Designing a minibinder against a bacterial DUF559 domain

The target is a bacterial DUF559 domain-containing protein, represented here by what may be a single domain of it.

Target sequence: MPNTSNPALRAYAQKLRRNMTAEERRLWNGFLRSLPFTVNRQKVIGNFIVDFYCARARLVIELDGSQHYRKTGKAADHARDAFLNSLGLTVLRYSNLDINRNFTGVCADIARHLP

Starting binder, 92 residues with three helices: MEGKYYEFESEEEKKELIELIKEFAEVAKELIKSIKKPSKEAKEFIKEQGKELKKNLKKAKTDYEKLDVYYRALKYGIEVLVYFKEKYKKEE

Here is the predicted structure of the unmutated complex.
Amino acid sequence: MPNTSNPALRAYAQKLRRNMTAEERRLWNGFLRSLPFTVNRQKVIGNFIVDFYCARARLVIELDGSQHYRKTGKAADHARDAFLNSLGLTVLRYSNLDINRNFTGVCADIARHLP
Amino acid sequence: MEGKYYEFESEEEKKELIELIKEFAEVAKELIKSIKKPSKEAKEFIKEQGKELKKNLKKAKTDYEKLDVYYRALKYGIEVLVYFKEKYKKEE
Repeated sequence: MPNTSNPALRAYAQKLRRNMTAEERRLWNGFLRSLPFTVNRQKVIGNFIVDFYCARARLVIELDGSQHYRKTGKAADHARDAFLNSLGLTVLRYSNLDINRNFTGVCADIARHLP
Repeated sequence: MEGKYYEFESEEEKKELIELIKEFAEVAKELIKSIKKPSKEAKEFIKEQGKELKKNLKKAKTDYEKLDVYYRALKYGIEVLVYFKEKYKKEE
């Protein structure tokens, strides 16, 4: 079974937590941090690092940049989605544009998935 | 794109993102070195990720957008390379 003790992955996650992008900081500081539920940043789940994770809501929140990746990583994306789904997790994805232009809408959409 | 905030608030913010990108590049280099027998999938991913990076850099209009493209490409690339490393370690 995958675990969170992978040294490279763990070190990478710690760097991500210390060095968030502007959009990640806005969502964290402006909304997620103040929720009455624990939200983890850059959480290692299996062999994957998710941007934000709320165990209580069974929710993963991902910030994808303004660019979409090609299907060349499709096998890895499929394995990631299948693994997260097998754990009963819901994945929400927002672009940098969503954060920058419709922050209130992003927060409202996330809130609809909270208990 | 109209109404976007794709610009740095300060030179300190820009410097921080550059340093983050440099750190991610070092992680990616060490990860690639650690994969002694990269699979066909891993080799094709690295090649296609390079093509996608060039494409996205051409679309980027500001310095922030260009640095964000590098950041996202490295973040995603590291995650996928870790996936490939663990997949083939398990099979060996």

The site runs from a target helix bearing Tyr12 and Leu16, across acidic Glu23, Glu24 and Asp51, to the loop around Tyr69. All structures and outcomes here are computed predictions about the interface, not measurements. Each design makes its substitutions in the running best, initially the starting binder, and they carry forward only if it takes that place.

With K4M, L20T, F24P and E41L, predicted binding weakens, and no reliable pose emerges. Binder Leu20 had rested on target Asn19, and binder Phe24 on target Tyr12 and Leu16. Proline removes that aromatic surface and may disrupt the first helix, although the other substitutions could contribute.

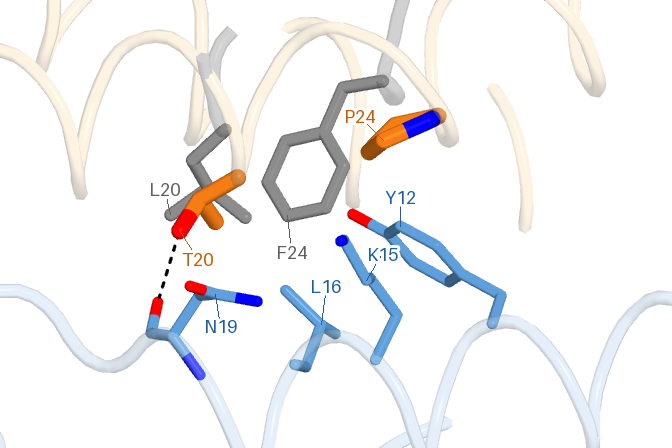
L20T and F24P near target Tyr12, Leu16 and Asn19, with old side chains gray, new ones orange and target residues blue. Here and below, any dashes link polar atoms that lie close in one sampled model; only those that persist from model to model count as bonds in the text.

E2F, G3K and E79D together are a predicted impairment, again without a dependable pose. Of the three positions, only binder Glu79 was well engaged, pairing with target Arg80 and touching Phe48 and the Ile49 backbone. Aspartate is shorter, but its effect is not isolated.

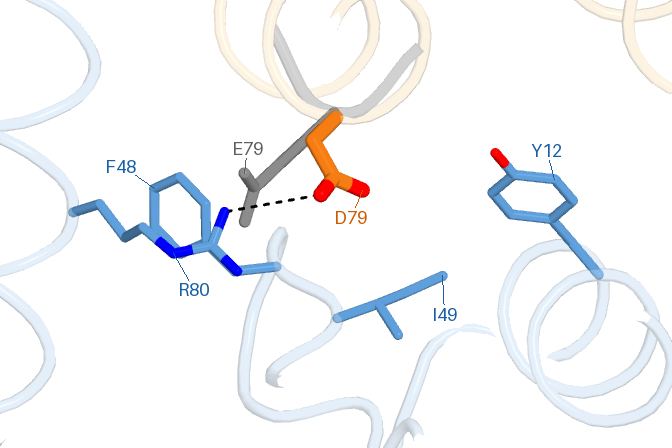
E79D beside target Phe48, Ile49 and Arg80.

After R72H and Y76R, the binder is predicted to bind tighter, and this becomes the running best. Binder His72 gives up arginine's salt bridge to target Glu24 and lies against Asp64, Gly65 and Gln67. Binder Arg76 turns tyrosine's hydrogen bond with target Asp77 into a salt bridge, which may offset its nearness to the target's positive Arg70.

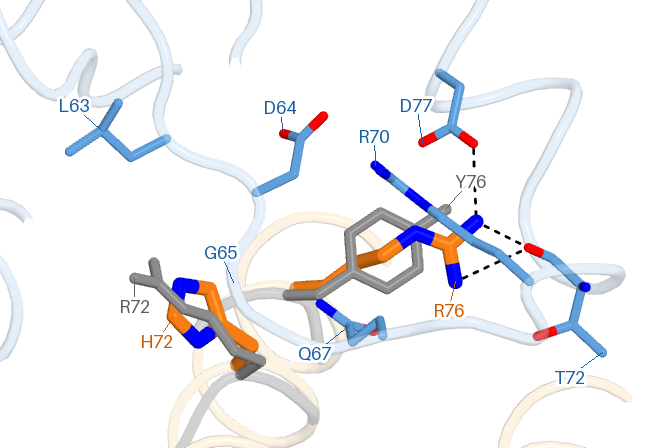
R72H and Y76R with target Asp64, Gly65, Gln67 and Asp77.

The K4Y, L31V and K85I design is predicted to associate less readily and cannot be placed with confidence. Binder Lys4 only grazed target Asn100, and the other two positions had no lasting contact, so the contacts do not explain the loss.

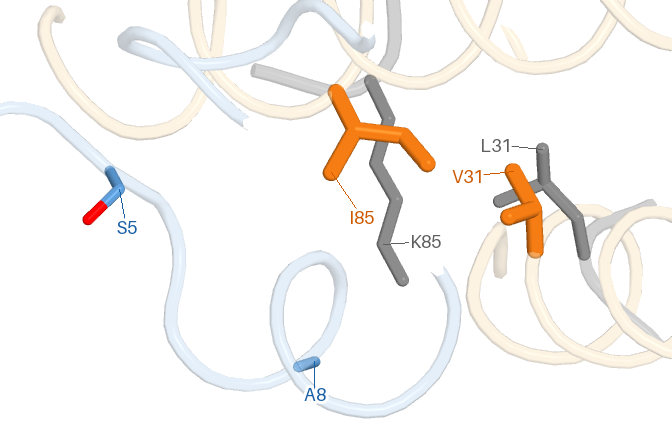
L31V and K85I with target Ser5 and Ala8.

With K4Q and F45Y, computed affinity stays about where it was. Binder position 4 remains peripheral, while the ring at 45, in the second helix, moves from target Thr72 and Gly73 to Ala76. That edge seems to tolerate an added hydroxyl.

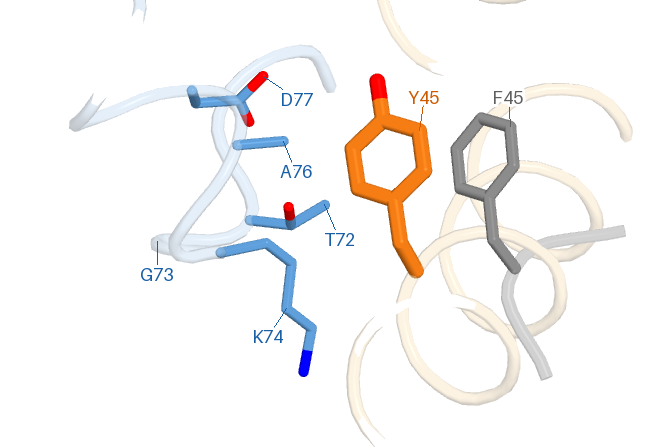
F45Y near target Thr72, Gly73 and Ala76.

Predicted binding improves after K4E, E9R and A28V, giving a new running best. None of the new side chains touches the target steadily, so any effect is presumably indirect. In the third helix, binder Lys75 gains packing on target Leu16 and Ile49, and binder Tyr71 on target Glu24.

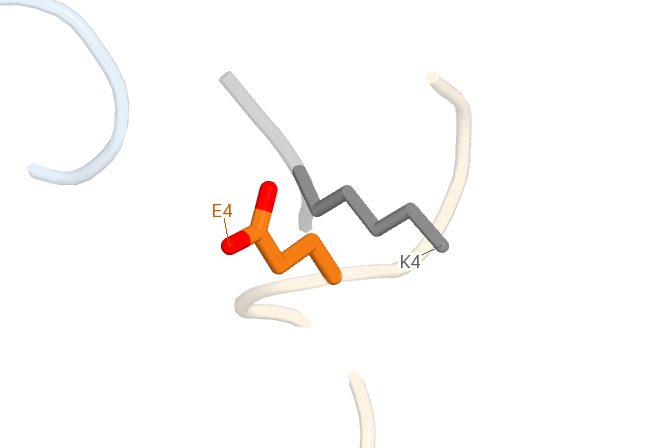
K4E, with no target residue close enough to draw.

Y5K, L20I and E52Y amount to a predicted setback. Binder Ile20 meets target Asn19 as leucine did, and Lys5 loses a faint contact. Binder Tyr52 packs on target Tyr69 and Thr72 instead of Arg70, and neighboring second-helix contacts disappear, suggesting a poorer fit along this loop.

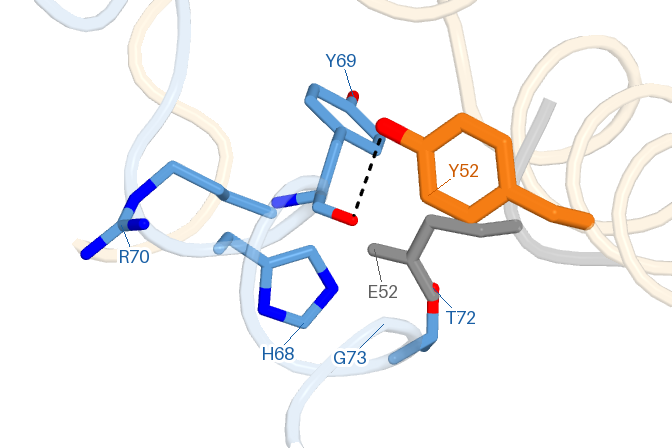
E52Y beside target Tyr69, Arg70 and Thr72.

After E16D, E52Y, Y64Q and K75L, the binder is expected to bind far more loosely, in a shifted pose. Binder Gln64 loses tyrosine's hold on target Ala22 and Glu23. Leucine at 75 cannot reproduce lysine's bonds to target Asp51 and Gln42, and loses its packing too. These losses plausibly outweigh binder Asp16's new salt bridge to target Arg18.

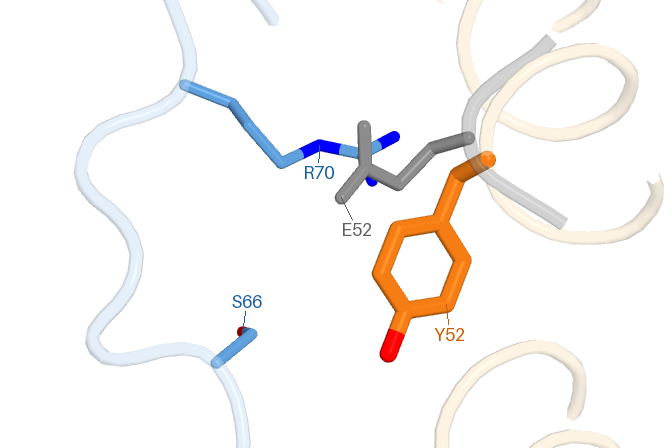
E52Y near target Ser66 and Arg70, with the old binder laid onto the new pose.

The E52D, Y64E and K75D design is expected to associate much less readily, and has no trustworthy pose. It puts acids where binder Tyr64 faced target Glu23 and binder Lys75 paired with target Asp51, making charge repulsion a reasonable explanation.

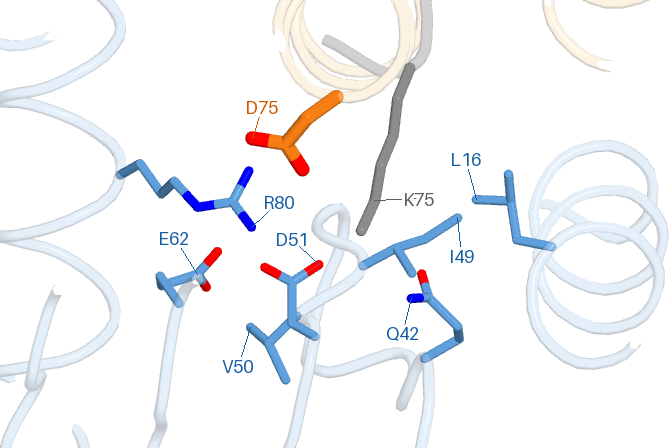
K75D with target Gln42, Asp51 and Glu62.

With M1E and E52L, modelled affinity falls. Binder position 1 loses a glancing contact with target Arg101. Binder Leu52 still packs on target Arg70 and adds Tyr69, but lacks the negative charge that may suit the arginine's surroundings.

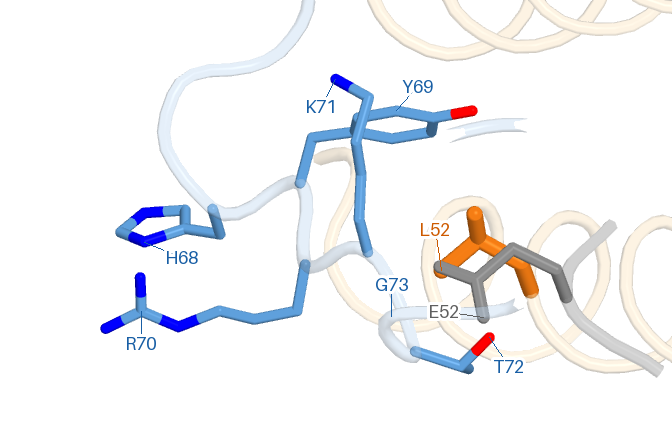
E52L beside target Tyr69 and Arg70.

Predicted binding improves greatly after L20I, V27I, K59T and Y64K, and this design becomes the running best. Binder Lys64 forms a salt bridge with target Glu23, where tyrosine offered hydrogen bonds and packing. The larger binder Ile27 reaches target Lys15 as well as Tyr12, and binder Ile20 stays on target Asn19. Binder Thr59 meets target Tyr69 through packing and a backbone hydrogen bond, replacing lysine's contact with His68. The pose also shifts, so no single substitution can take the credit.

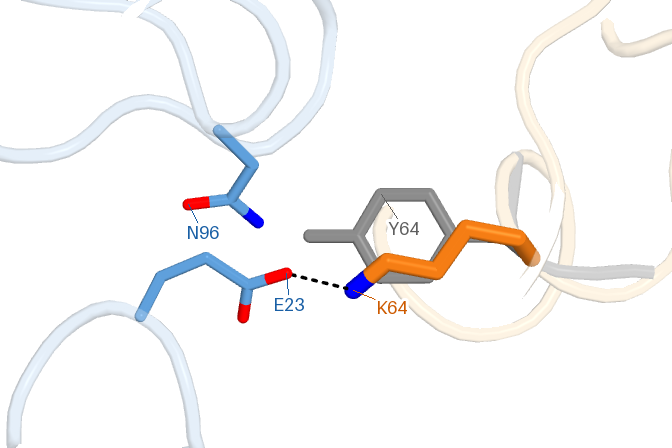
Y64K with target Glu23 and Asn96, the old binder laid onto the new pose.

I20H, T59M, R76W and Y83E bring a large predicted impairment. Binder His20 adds hydrogen bonds to target Asn19 and Met20, but binder Met59 abandons target Tyr69 for His68. Binder Trp76 moves from target Arg80 to Ala76, and binder Glu83 keeps little of tyrosine's contact with target Asn47. Binder Tyr71 and Lys75 both release target Glu24, which may matter more than the added bonds.

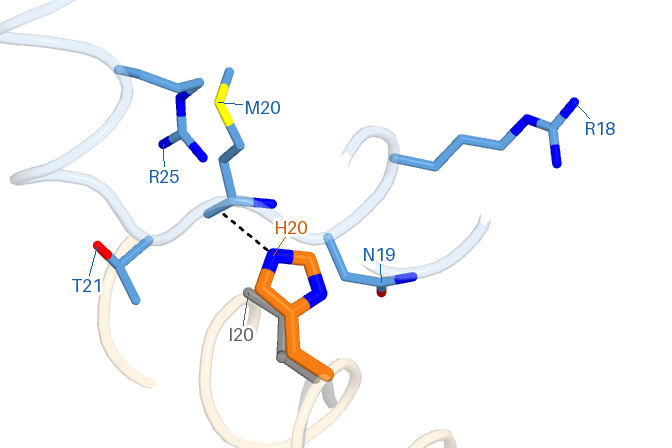
I20H beside target Asn19 and Met20.

After L17N, T59W, E65M and K75H, the binder is predicted to bind more weakly. Binder Trp59 moves to target Lys71, while binder Met65 takes over the Tyr69 contact and position 17 stays marginal. Binder His75 keeps target Leu16 and bonds to the Ile49 backbone but, being shorter and mostly neutral, forfeits the salt bridges to Glu24 and Asp51, a plausible cost.

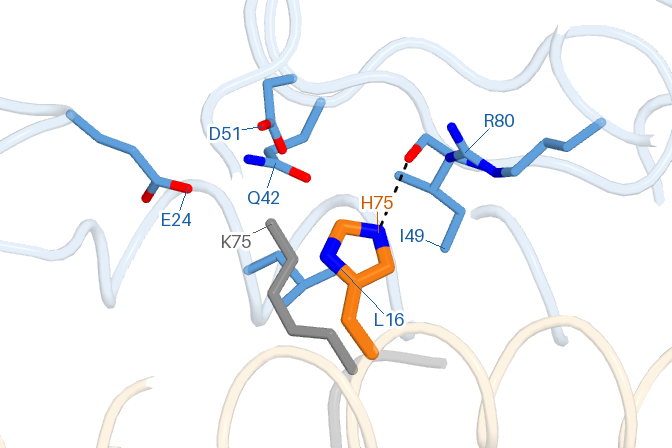
K75H among target Leu16, Glu24, Ile49 and Asp51.

The Y6P, E23D and I27V design is predicted to associate far less readily, with no clear pose. Each substitution shrinks a contacting side chain: binder Tyr6 lay on target Leu97, binder Glu23 bonded to target Asn19, and binder Ile27 covered target Tyr12 and Lys15. Lost reach may add up.

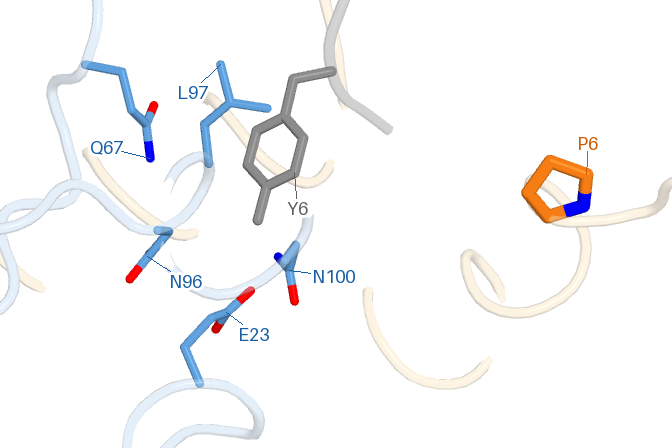
Y6P near target Leu97 and Asn100, with the variant laid onto the earlier design's pose.

With R9E, I20L and K64Y, all returns to starting residues, computed affinity falls sharply. Binder Glu9 removes a like-charge approach to target Arg26, and binder Leu20 keeps target Asn19. Binder Tyr64 hydrogen-bonds to target Glu23 and Asn96 but cannot form a salt bridge, and binder Lys75 loses target Glu24. This supports, without proving, the value of lysine at 64.

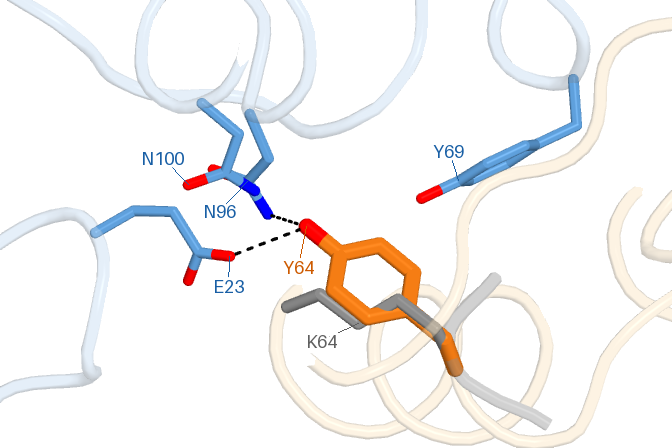
K64Y with target Glu23 and Asn96.

Predicted binding drops steeply after E16W, I20T, K75H and V82Y, and the pose moves. Binder Trp16 trades a salt bridge with target Arg25 for packing on Asn19, Met20 and Thr21. Binder Thr20 loses steady contact, and His75 retains only target Leu16. Binder Tyr82 touches the same residues as valine, so extra bulk apparently does not repay the missing charge pairs.

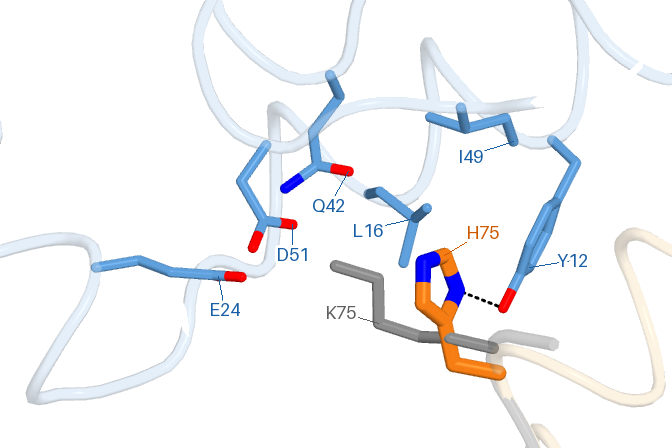
K75H with target Leu16, Glu24, Gln42 and Asp51.

Y6F and E79N are predicted to be roughly a wash. Binder Phe6 still packs on target Leu97, suggesting the hydroxyl is dispensable. Binder Asn79 loses glutamate's links to target Phe48 and Arg80 and only brushes Ile49, but the pose shifts and new second-helix contacts with target Lys71 and Thr72 may compensate.

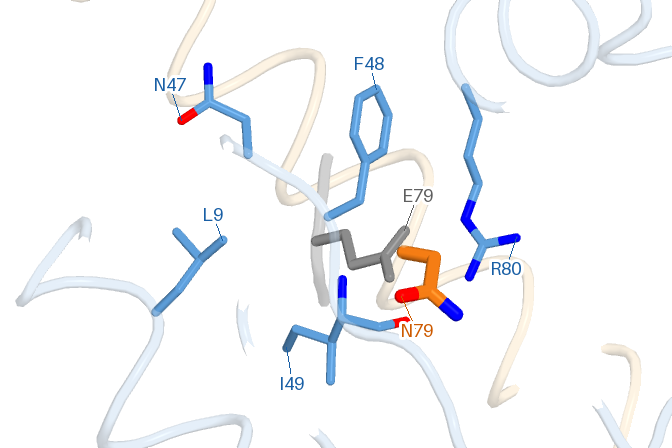
E79N near target Phe48, Ile49 and Arg80.

After Y5Q, E13V and K75S, the binder is expected to bind far more loosely, and no convincing pose is found. Binder Tyr5 was peripheral and Glu13 rested on target Ala22. Serine at 75 has neither the length nor the charge to span target Glu24 and Asp51, making it the leading suspect.

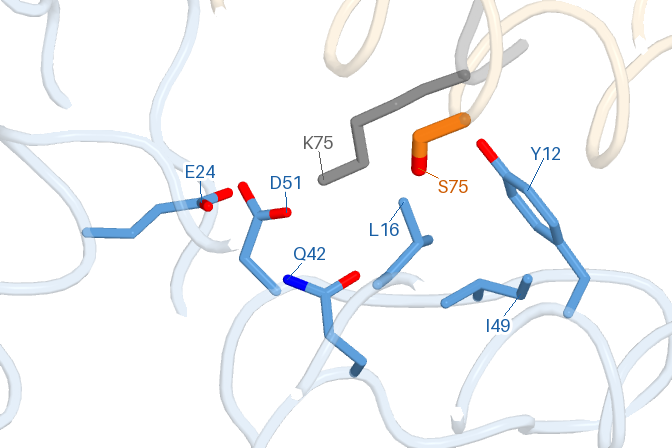
K75S with target Glu24, Gln42 and Asp51.

The best design overall carries K4E, E9R, L20I, V27I, A28V, K59T, Y64K, R72H and Y76R. It is predicted to bind far better than the starting binder, with a confidently modelled interface.

Final sequence: MEGEYYEFRSEEEKKELIEIIKEFAEIVKELIKSIKKPSKEAKEFIKEQGKELKKNLKTAKTDKEKLDVYYHALKRGIEVLVYFKEKYKKEE

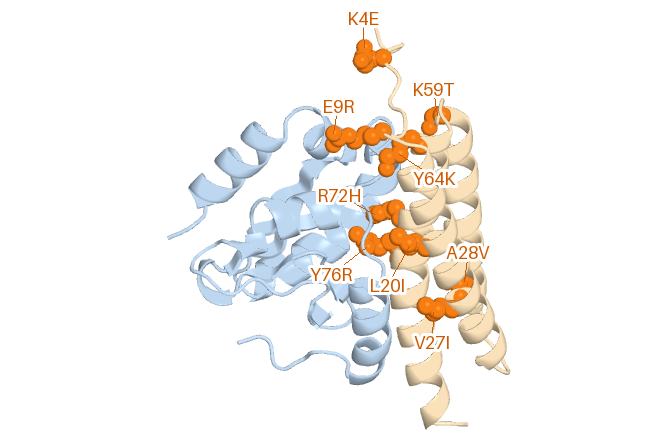
The final complex, with the target pale blue, the binder pale orange and side chains that differ from the start as orange spheres.

The predictions favor long, positive side chains facing the target's acids: binder Lys75 between target Glu24 and Asp51, and binder Lys64 against target Glu23. Every design that replaces Lys75 fares worse, though always alongside other substitutions. Binder Tyr71 adds a hydrogen bond to target Glu24, and binder Glu16 pairs with target Arg25.

Around these charges, the favored design keeps hydrophobic binder Phe24, Ile27, Leu31, Ile78 and Val82 over the target helix bearing Tyr12 and Leu16. It has binder Ile20 on target Asn19, a small binder Thr59 at target Tyr69, and an aromatic ring at binder position 6 on target Leu97. Binder positions 45 and 79 appear to allow some variation. The predictions argue against acidic or neutral replacements for the two lysines, proline at binder positions 6 and 24, and bulk gained at the expense of salt bridges.